# Side-chain substitutions in a minibinder against thymidylate kinase

The target is thymidylate kinase: MYVVFEGIDCVGKSTQISLLKEIYKDAIFTLEPGGTELGKHLREILLNKTHPINKRAELLLFLADRAQHFEEILKTNQNKLIISDRSFISGMAYAKDFENDLLFALNSFALENFFPQKIIFLKGDANLIQERLSQKELDSIEKRGIEYFLSVQDKLEKVLHFLKEKISVEILTLDAKESKEKLHQQIKEFLQ

The starting binder, which serves as the first reference, is: SEAKREGETLEQFAERIMRKARELLPPGSPELERLIAIADRAAAQGDELGLRVLMGALLYLER

Backbone model:
Amino acid sequence: MYVVFEGIDCVGKSTQISLLKEIYKDAIFTLEPGGTELGKHLREILLNKTHPINKRAELLLFLADRAQHFEEILKTNQNKLIISDRSFISGMAYAKDFENDLLFALNSFALENFFPQKIIFLKGDANLIQERLSQKELDSIEKRGIEYFLSVQDKLEKVLHFLKEKISVEILTLDAKESKEKLHQQIKEFLQ
Amino acid sequence: SEAKREGETLEQFAERIMRKARELLPPGSPELERLIAIADRAAAQGDELGLRVLMGALLYLER
């Protein structure tokens, strides 16, 4: 069963995945990008560039990482529970310069049409981010940063809405403000 | 990406944020000065989320 966690970085995805590792000892835990040896090199090129990379070239490099990850991790473990930290869904949300129909076709090719069966989406809000900053008052710069994070979350939601029309998938949307224990229980029930 | 790089210290991440800010914001502007002060404080306090929020603010300007 191919399961993915999606959400912006501050919503507690890593905490919930760590809790599942204590229960699902035989499951495959992976991540994108950079989940393979080739993927680590591709991630280094994309994150530590010494010169500009064209937006189409950047997209194609991320898709190369995804294709290798499918072949090495997803394809070979289809008989197991696979829990991934991010997926092609994050890839579509961050590729803001391209239409969802194009991105879906390219990711369908890279994945050989092997899509997640379950998606766990942790959703936050401005108050959650501010609370985790431990700040009473925010500078306007910090408020703009929070707006950035919420804009990425909005794109993730738009991609999820688009995918409901394209693939057979179950989506669990969770409020990241709920307790660690309550979120963990809801996730366990969803995975049964 | 707004993420800290593998093997990068918080001080190195803050320096990378400040370099990007100097590329995007007017030299000597109050906004640039405030960003540098916030980045310095966040790094000194071990506040990685605070640094990611500043990077997010810069990425928002590039939209």

All structures and binding effects described here are computed predictions, and none is an experimental observation.

(1) Changing I to K at binder position 38 is predicted to boost binding. The isoleucine, in helix 2, rests against the target's acidic D139 and E142 without answering their charge. Lysine forms salt bridges with both and also lies against target I141, so the gain probably comes from adding charge complementarity while retaining packing. This candidate becomes the reference.

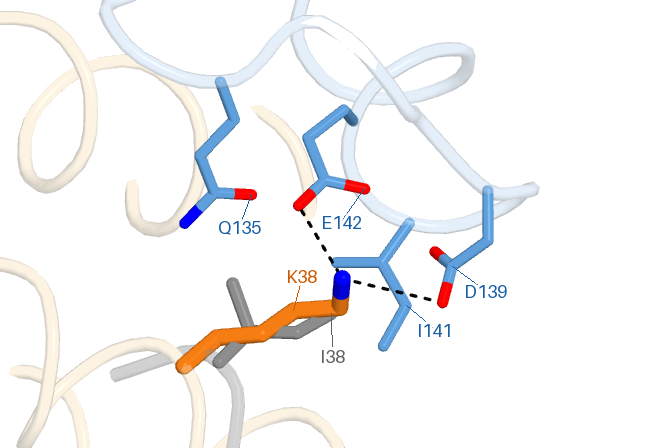
I to K at position 38 near target D139, I141 and E142, with the old side chain gray, the new one orange and target residues blue. Throughout, dashed lines are the polar contacts of just the one model drawn; the text follows the consensus of the predictions, so the two can differ.

(2) With R to H at position 52, predicted binding is essentially unchanged. This helix 3 residue gives up a salt bridge to target D9 but still touches it and now reaches F149. Either the charge pair contributes little or the aromatic contact compensates. The reference is retained.

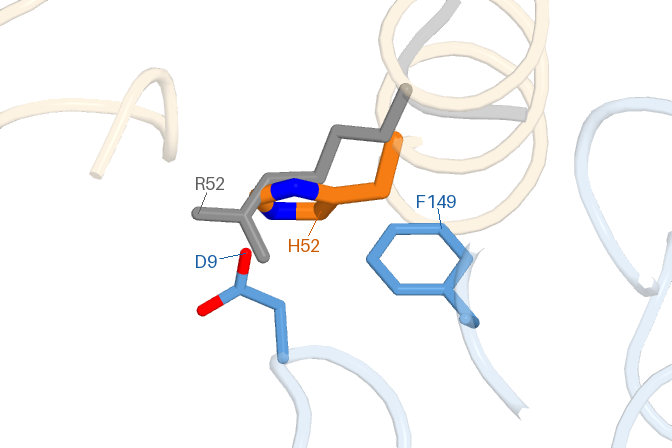
R to H at position 52, beside target D9 and F149.

(3) Together, R to G at position 34, L to Q at position 59 and R to H at position 63 are predicted to diminish binding sharply. Glycine removes a salt bridge to target D139 and may destabilize helix 2. Glutamine keeps leucine's contact with target Y148 but is more polar, while the binder's last residue only grazes target K96 in either form. The individual costs cannot be separated, and the candidate is dropped.

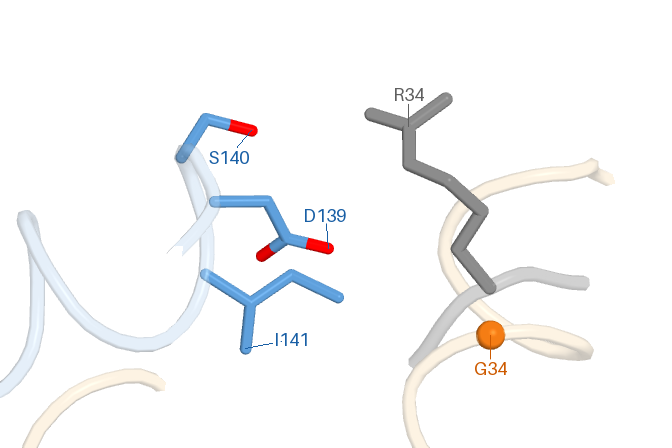
R to G at position 34, with target D139, S140 and I141.

(4) The pair R to F at position 52 and A to Q at position 57 is predicted to diminish binding greatly. Phenylalanine trades the salt bridge to target D9 for packing against D9, C10 and F149. Alanine sits against target I141 and R144, whereas glutamine reaches only I141. Crowding at position 57 is plausible, although the phenylalanine may also contribute. Neither is kept.

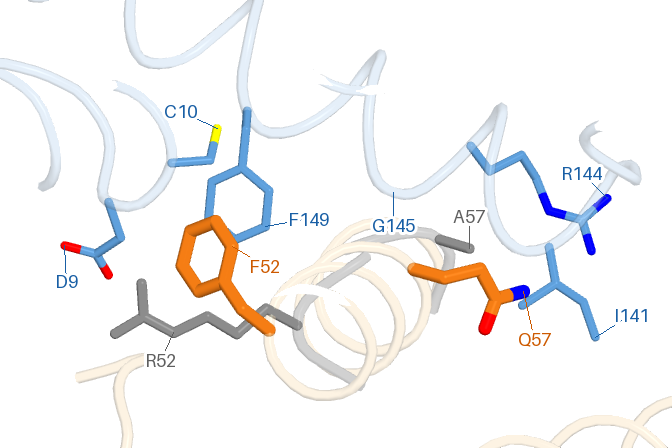
R to F at position 52 and A to Q at position 57, among target D9, C10, I141, R144 and F149.

(5) A large predicted loss of binding follows from L to R at position 35. The helix 2 leucine contacts target I141, and a long, charged side chain is presumably a poor partner for that hydrophobic residue. The candidate cannot be placed reliably on the target, so its contacts are unknown. Leucine stays.

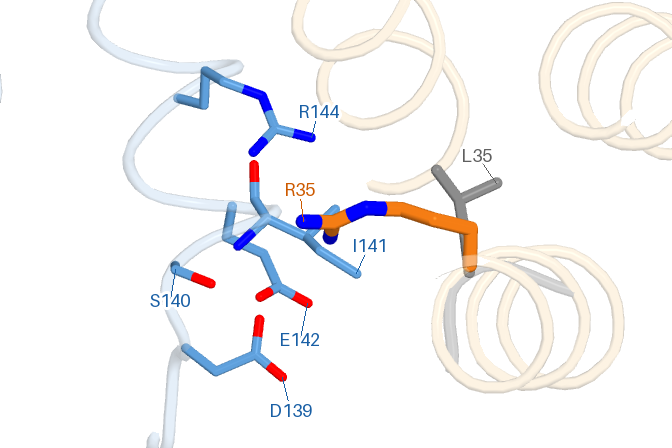
L to R at position 35, overlaid on the earlier pose near target I141, E142 and R144.

(6) Combining L to E at position 59 with L to F at position 61 is predicted to diminish binding. In helix 3, glutamate preserves the contact with target Y148, but phenylalanine largely loses leucine's contact with target R144. A charge beside the aromatic ring or the looser packing could outweigh the new hydrogen bonds from binder R41 and D47 to target Q135 and S134. The reference stands.

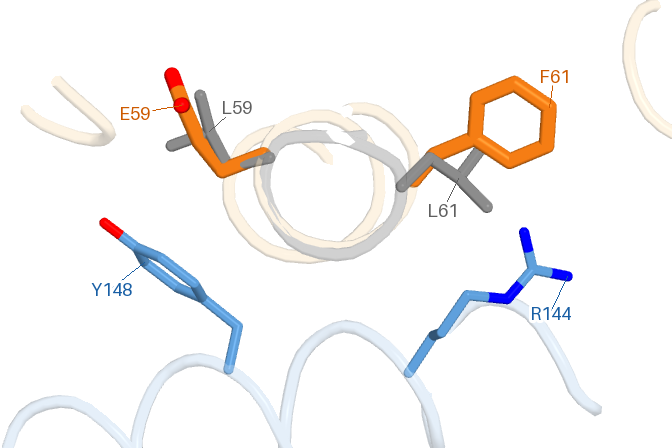
L to E at position 59 and L to F at position 61, with target R144 and Y148.

(7) The candidate carrying E to T at position 2 and G to M at position 50 is predicted to boost binding. The glutamate in the N-terminal loop has no stable partner, whereas threonine hydrogen bonds to target D9 and meets Y148 and F149. In helix 3, methionine spans target L133, Q135 and E142, where glycine scarcely reaches L133. Removing a negative charge near D9 and filling open space may both help. The pair enters the reference.

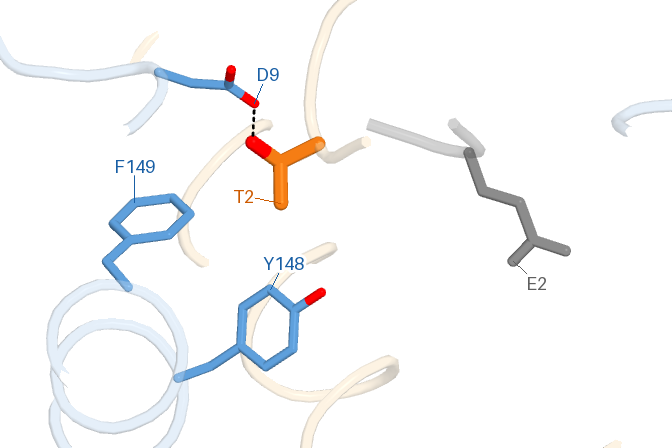
E to T at position 2 near target D9, Y148 and F149, with the old binder overlaid on the new pose.

(8) Substituting L to R at position 49 is predicted to diminish binding. Arginine retains this helix 3 residue's contacts with target C10, R132 and L133 and adds a hydrogen bond to the R132 backbone. That bond apparently does not repay placing a positive charge in a partly hydrophobic site beside another arginine. The substitution is discarded.

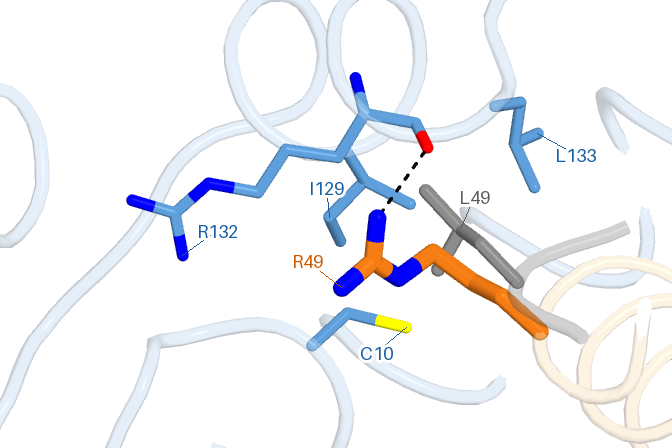
L to R at position 49, among target C10, I129, R132 and L133.

(9) Changing E to N at position 31 and K to Y at position 38 strongly diminishes predicted binding. In the reference, both helix 2 residues contact target I141, with glutamate pairing with target R144 and lysine with D139 and E142. Neutral replacements cannot form these salt bridges, which may explain the result, though no dependable bound structure emerges. The reference is unchanged.

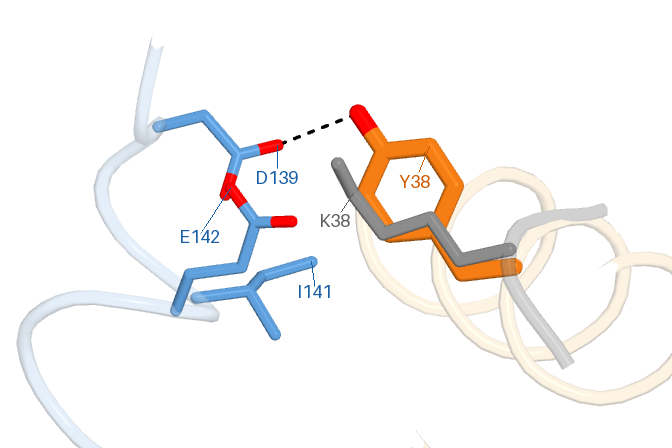
K to Y at position 38, with target D139, I141 and E142.

(10) Introducing Q to E at position 12 and Y to R at position 60 leaves predicted binding about level. Position 12, in helix 1, has no persistent target contact in either form. In helix 3, arginine keeps tyrosine's packing against target R144 and Y148 but loses that against E147, suggesting that a long side chain can stand in for the ring. Neither substitution is adopted.

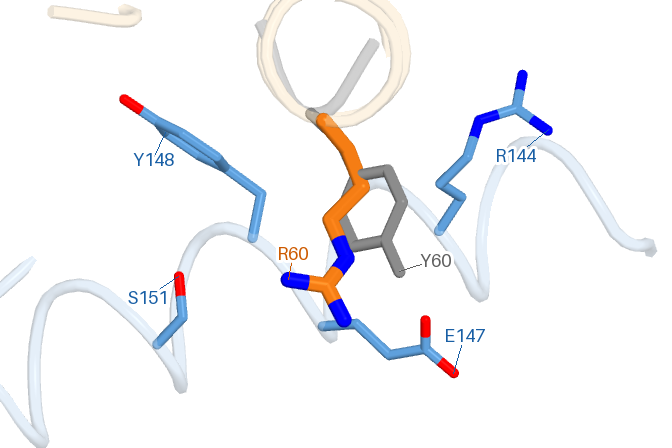
Y to R at position 60, near target R144, E147 and Y148.

(11) On its own, E to V at position 31 is predicted to diminish binding. Valine still touches target I141 but cannot form the salt bridge to R144. The glutamate's charge therefore appears to matter beyond its packing, and it is retained.

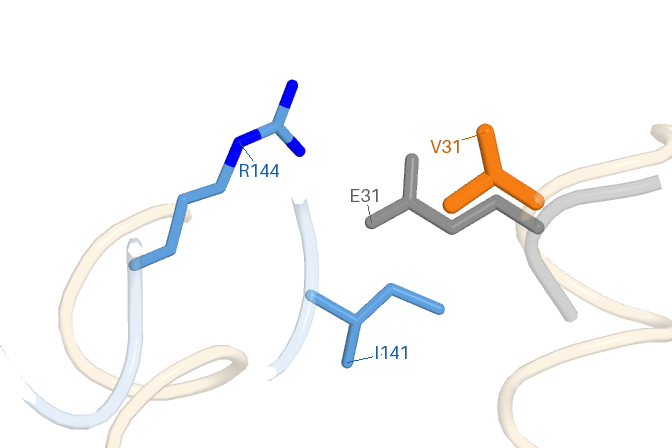
E to V at position 31, beside target I141 and R144.

(12) When E to Q at position 31 accompanies L to R at position 49, predicted binding falls steeply. Glutamine loses the salt bridge to target R144 and most of the contact with I141. Arginine again bonds to the backbone of target R132, this time losing C10. The loss exceeds that of candidate 8, which implies an added cost from replacing binder E31. Both are set aside.

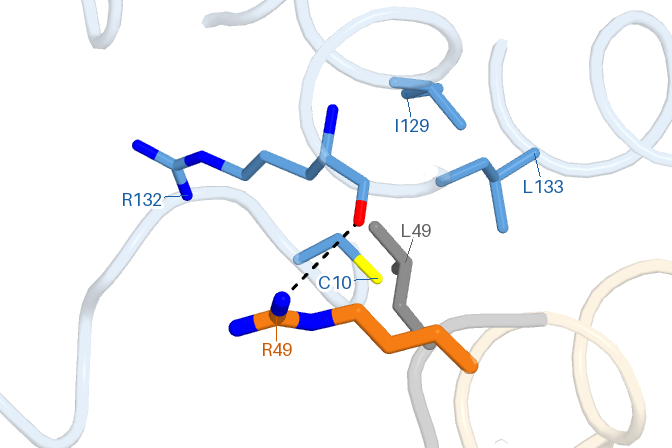
L to R at position 49, shown with target C10, R132 and L133.

(13) Pairing K to H at position 38 with Y to E at position 60 is predicted to diminish binding severely. Histidine offers a hydrogen bond to target D139 in place of lysine's salt bridges. Glutamate loses tyrosine's contact with target Y148 and brings a negative charge close to E147. Both plausibly worsen the electrostatic match, and neither is carried forward.

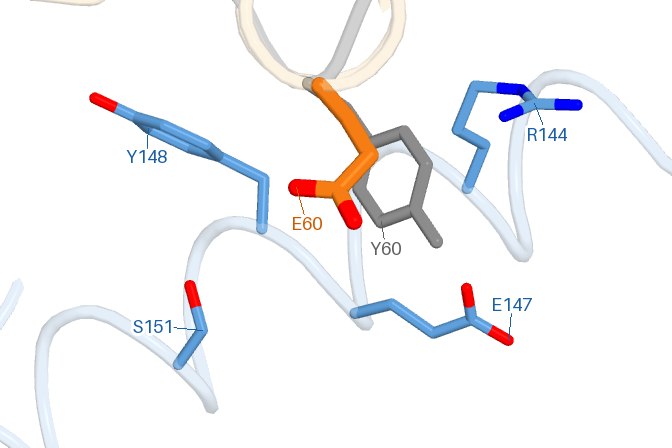
Y to E at position 60, near target R144, E147 and Y148.

(14) With A to N at position 3 and G to N at position 56, binding is predicted to diminish. Both original residues barely reach the target. Binder N3 now hydrogen bonds to target D9, and binder N56, in helix 3, presses against target G145, Y148 and F149. However, binder T2 loses its contacts with D9, Y148 and F149, so the new side chains seem to displace useful interactions. The reference holds.

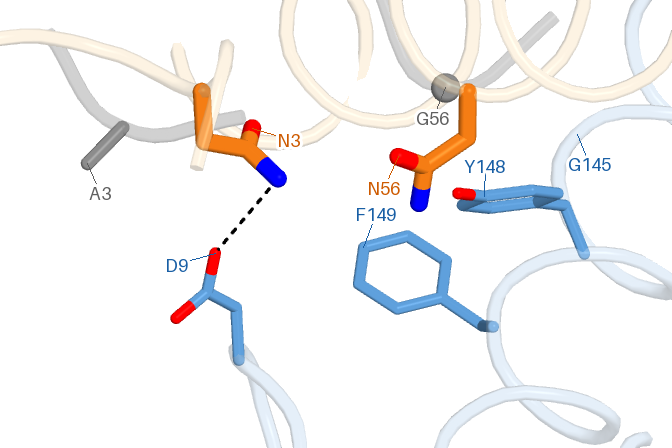
A to N at position 3 and G to N at position 56, with target D9, G145, Y148 and F149.

(15) The combination of K to A at position 38, G to A at position 56 and L to R at position 59 is predicted to diminish binding greatly. Binder A38 forfeits the salt bridges to target D139 and E142, a likely contributor. Binder A56 gains contact with target G145, Y148 and F149, and arginine stays against Y148, but binder T2, V53 and Y60 each lose some packing. The candidate is not kept.

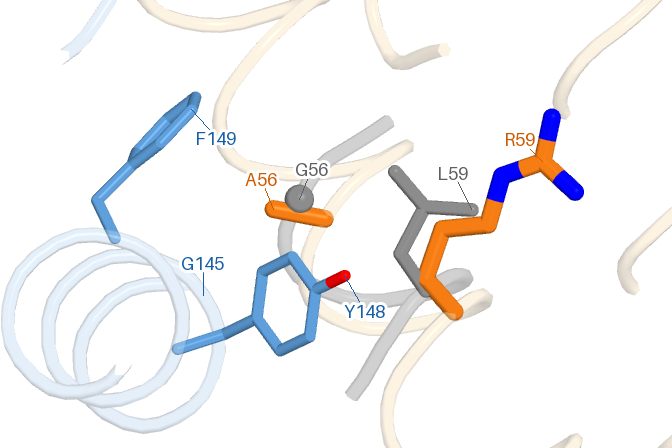
G to A at position 56 and L to R at position 59, beside target G145, Y148 and F149.

(16) Changing V to R at position 53 and L to I at position 59 produces a large drop in predicted binding. The valine, in helix 3, nestles among target L133, E142, G145 and F149, where arginine is probably too large. Isoleucine could also disturb the contact with target Y148. Without a reliable model of this complex, both explanations remain tentative, and the reference stays.

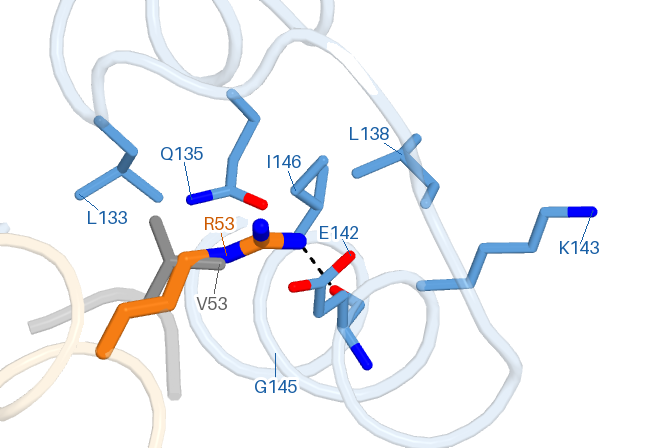
V to R at position 53, among target L133, E142 and G145.

(17) Jointly, R to L at position 34 and V to L at position 53 are predicted to diminish binding. Position 34 exchanges its salt bridge to target D139 for contact with I141. Binder L53 keeps valine's partners and adds target I146, but binder K38 and M50 lose contact with target I141 and L133, respectively. The missing charge pair or the extra bulk could be responsible. Neither substitution is retained.

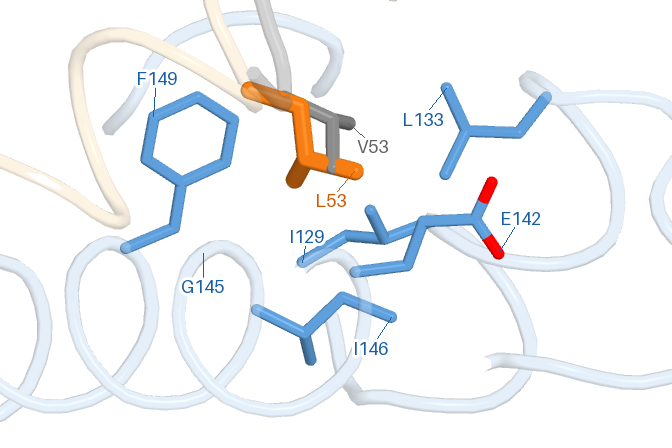
V to L at position 53, with target L133, E142, I146 and F149.

(18) The candidate with L to M at position 35, R to M at position 52 and R to Q at position 63 is predicted to boost binding. Binder M35 preserves the contact with target I141. Both arginines only brush the target in the reference, whereas binder M52 settles against target D9 and C10, and binder Q63 against target Y148. The backbone of binder A3 also gains a hydrogen bond to D9. Closer packing may explain the gain, though no single substitution can be credited. All three are kept.

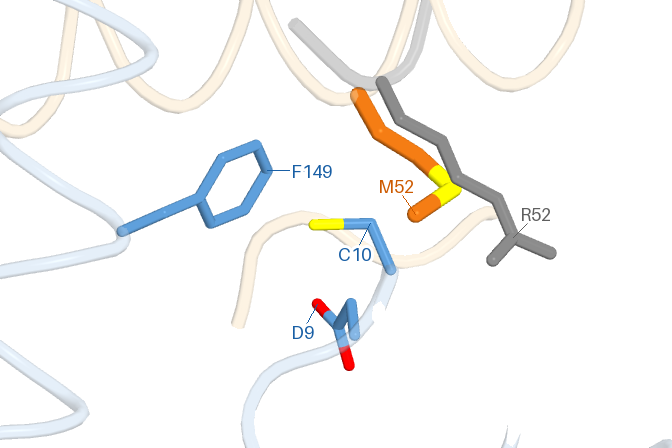
R to M at position 52, beside target D9, C10 and F149.

The best design overall combines the substitutions of candidates 1, 7 and 18. It is predicted to bind far better than the starting binder, and its interface is modelled with confidence.

Its sequence is: STAKREGETLEQFAERIMRKARELLPPGSPELERMIAKADRAAAQGDELMLMVLMGALLYLEQ

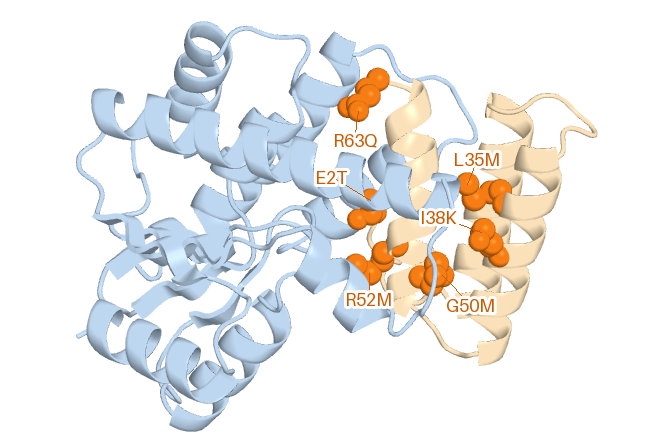
The final complex, with the target pale blue, the binder pale orange and side chains that differ from the start as orange spheres.

Against this target, the predictions favor a helix 2 that combines complementary charges with hydrophobic packing. Binder E31 pairs with target R144, binder K38 pairs with target D139 and E142, and leucine or methionine at position 35 covers target I141. Binder R34 also seems worth keeping, although it is only ever replaced alongside other residues.

Along helix 3, they favor nonpolar side chains sized to the available space. Binder L49, M50 and V53 gather around target L133, M52 meets target D9 and C10, and L59 and Y60 lie against target Y148, with small residues at positions 56 and 57. Positions 52 and 60 appear to allow some variety. At the binder's ends, neutral polar T2 and Q63 suit the surface around target D9 and Y148.

The same predictions argue against neutralizing positions 31 or 38 and against arginine at positions 35 or 49. Less directly, since the evidence comes from combined substitutions, they disfavor extra bulk at positions 53, 56 and 57, polar or charged residues at position 59, and acidic side chains near target D9 or E147.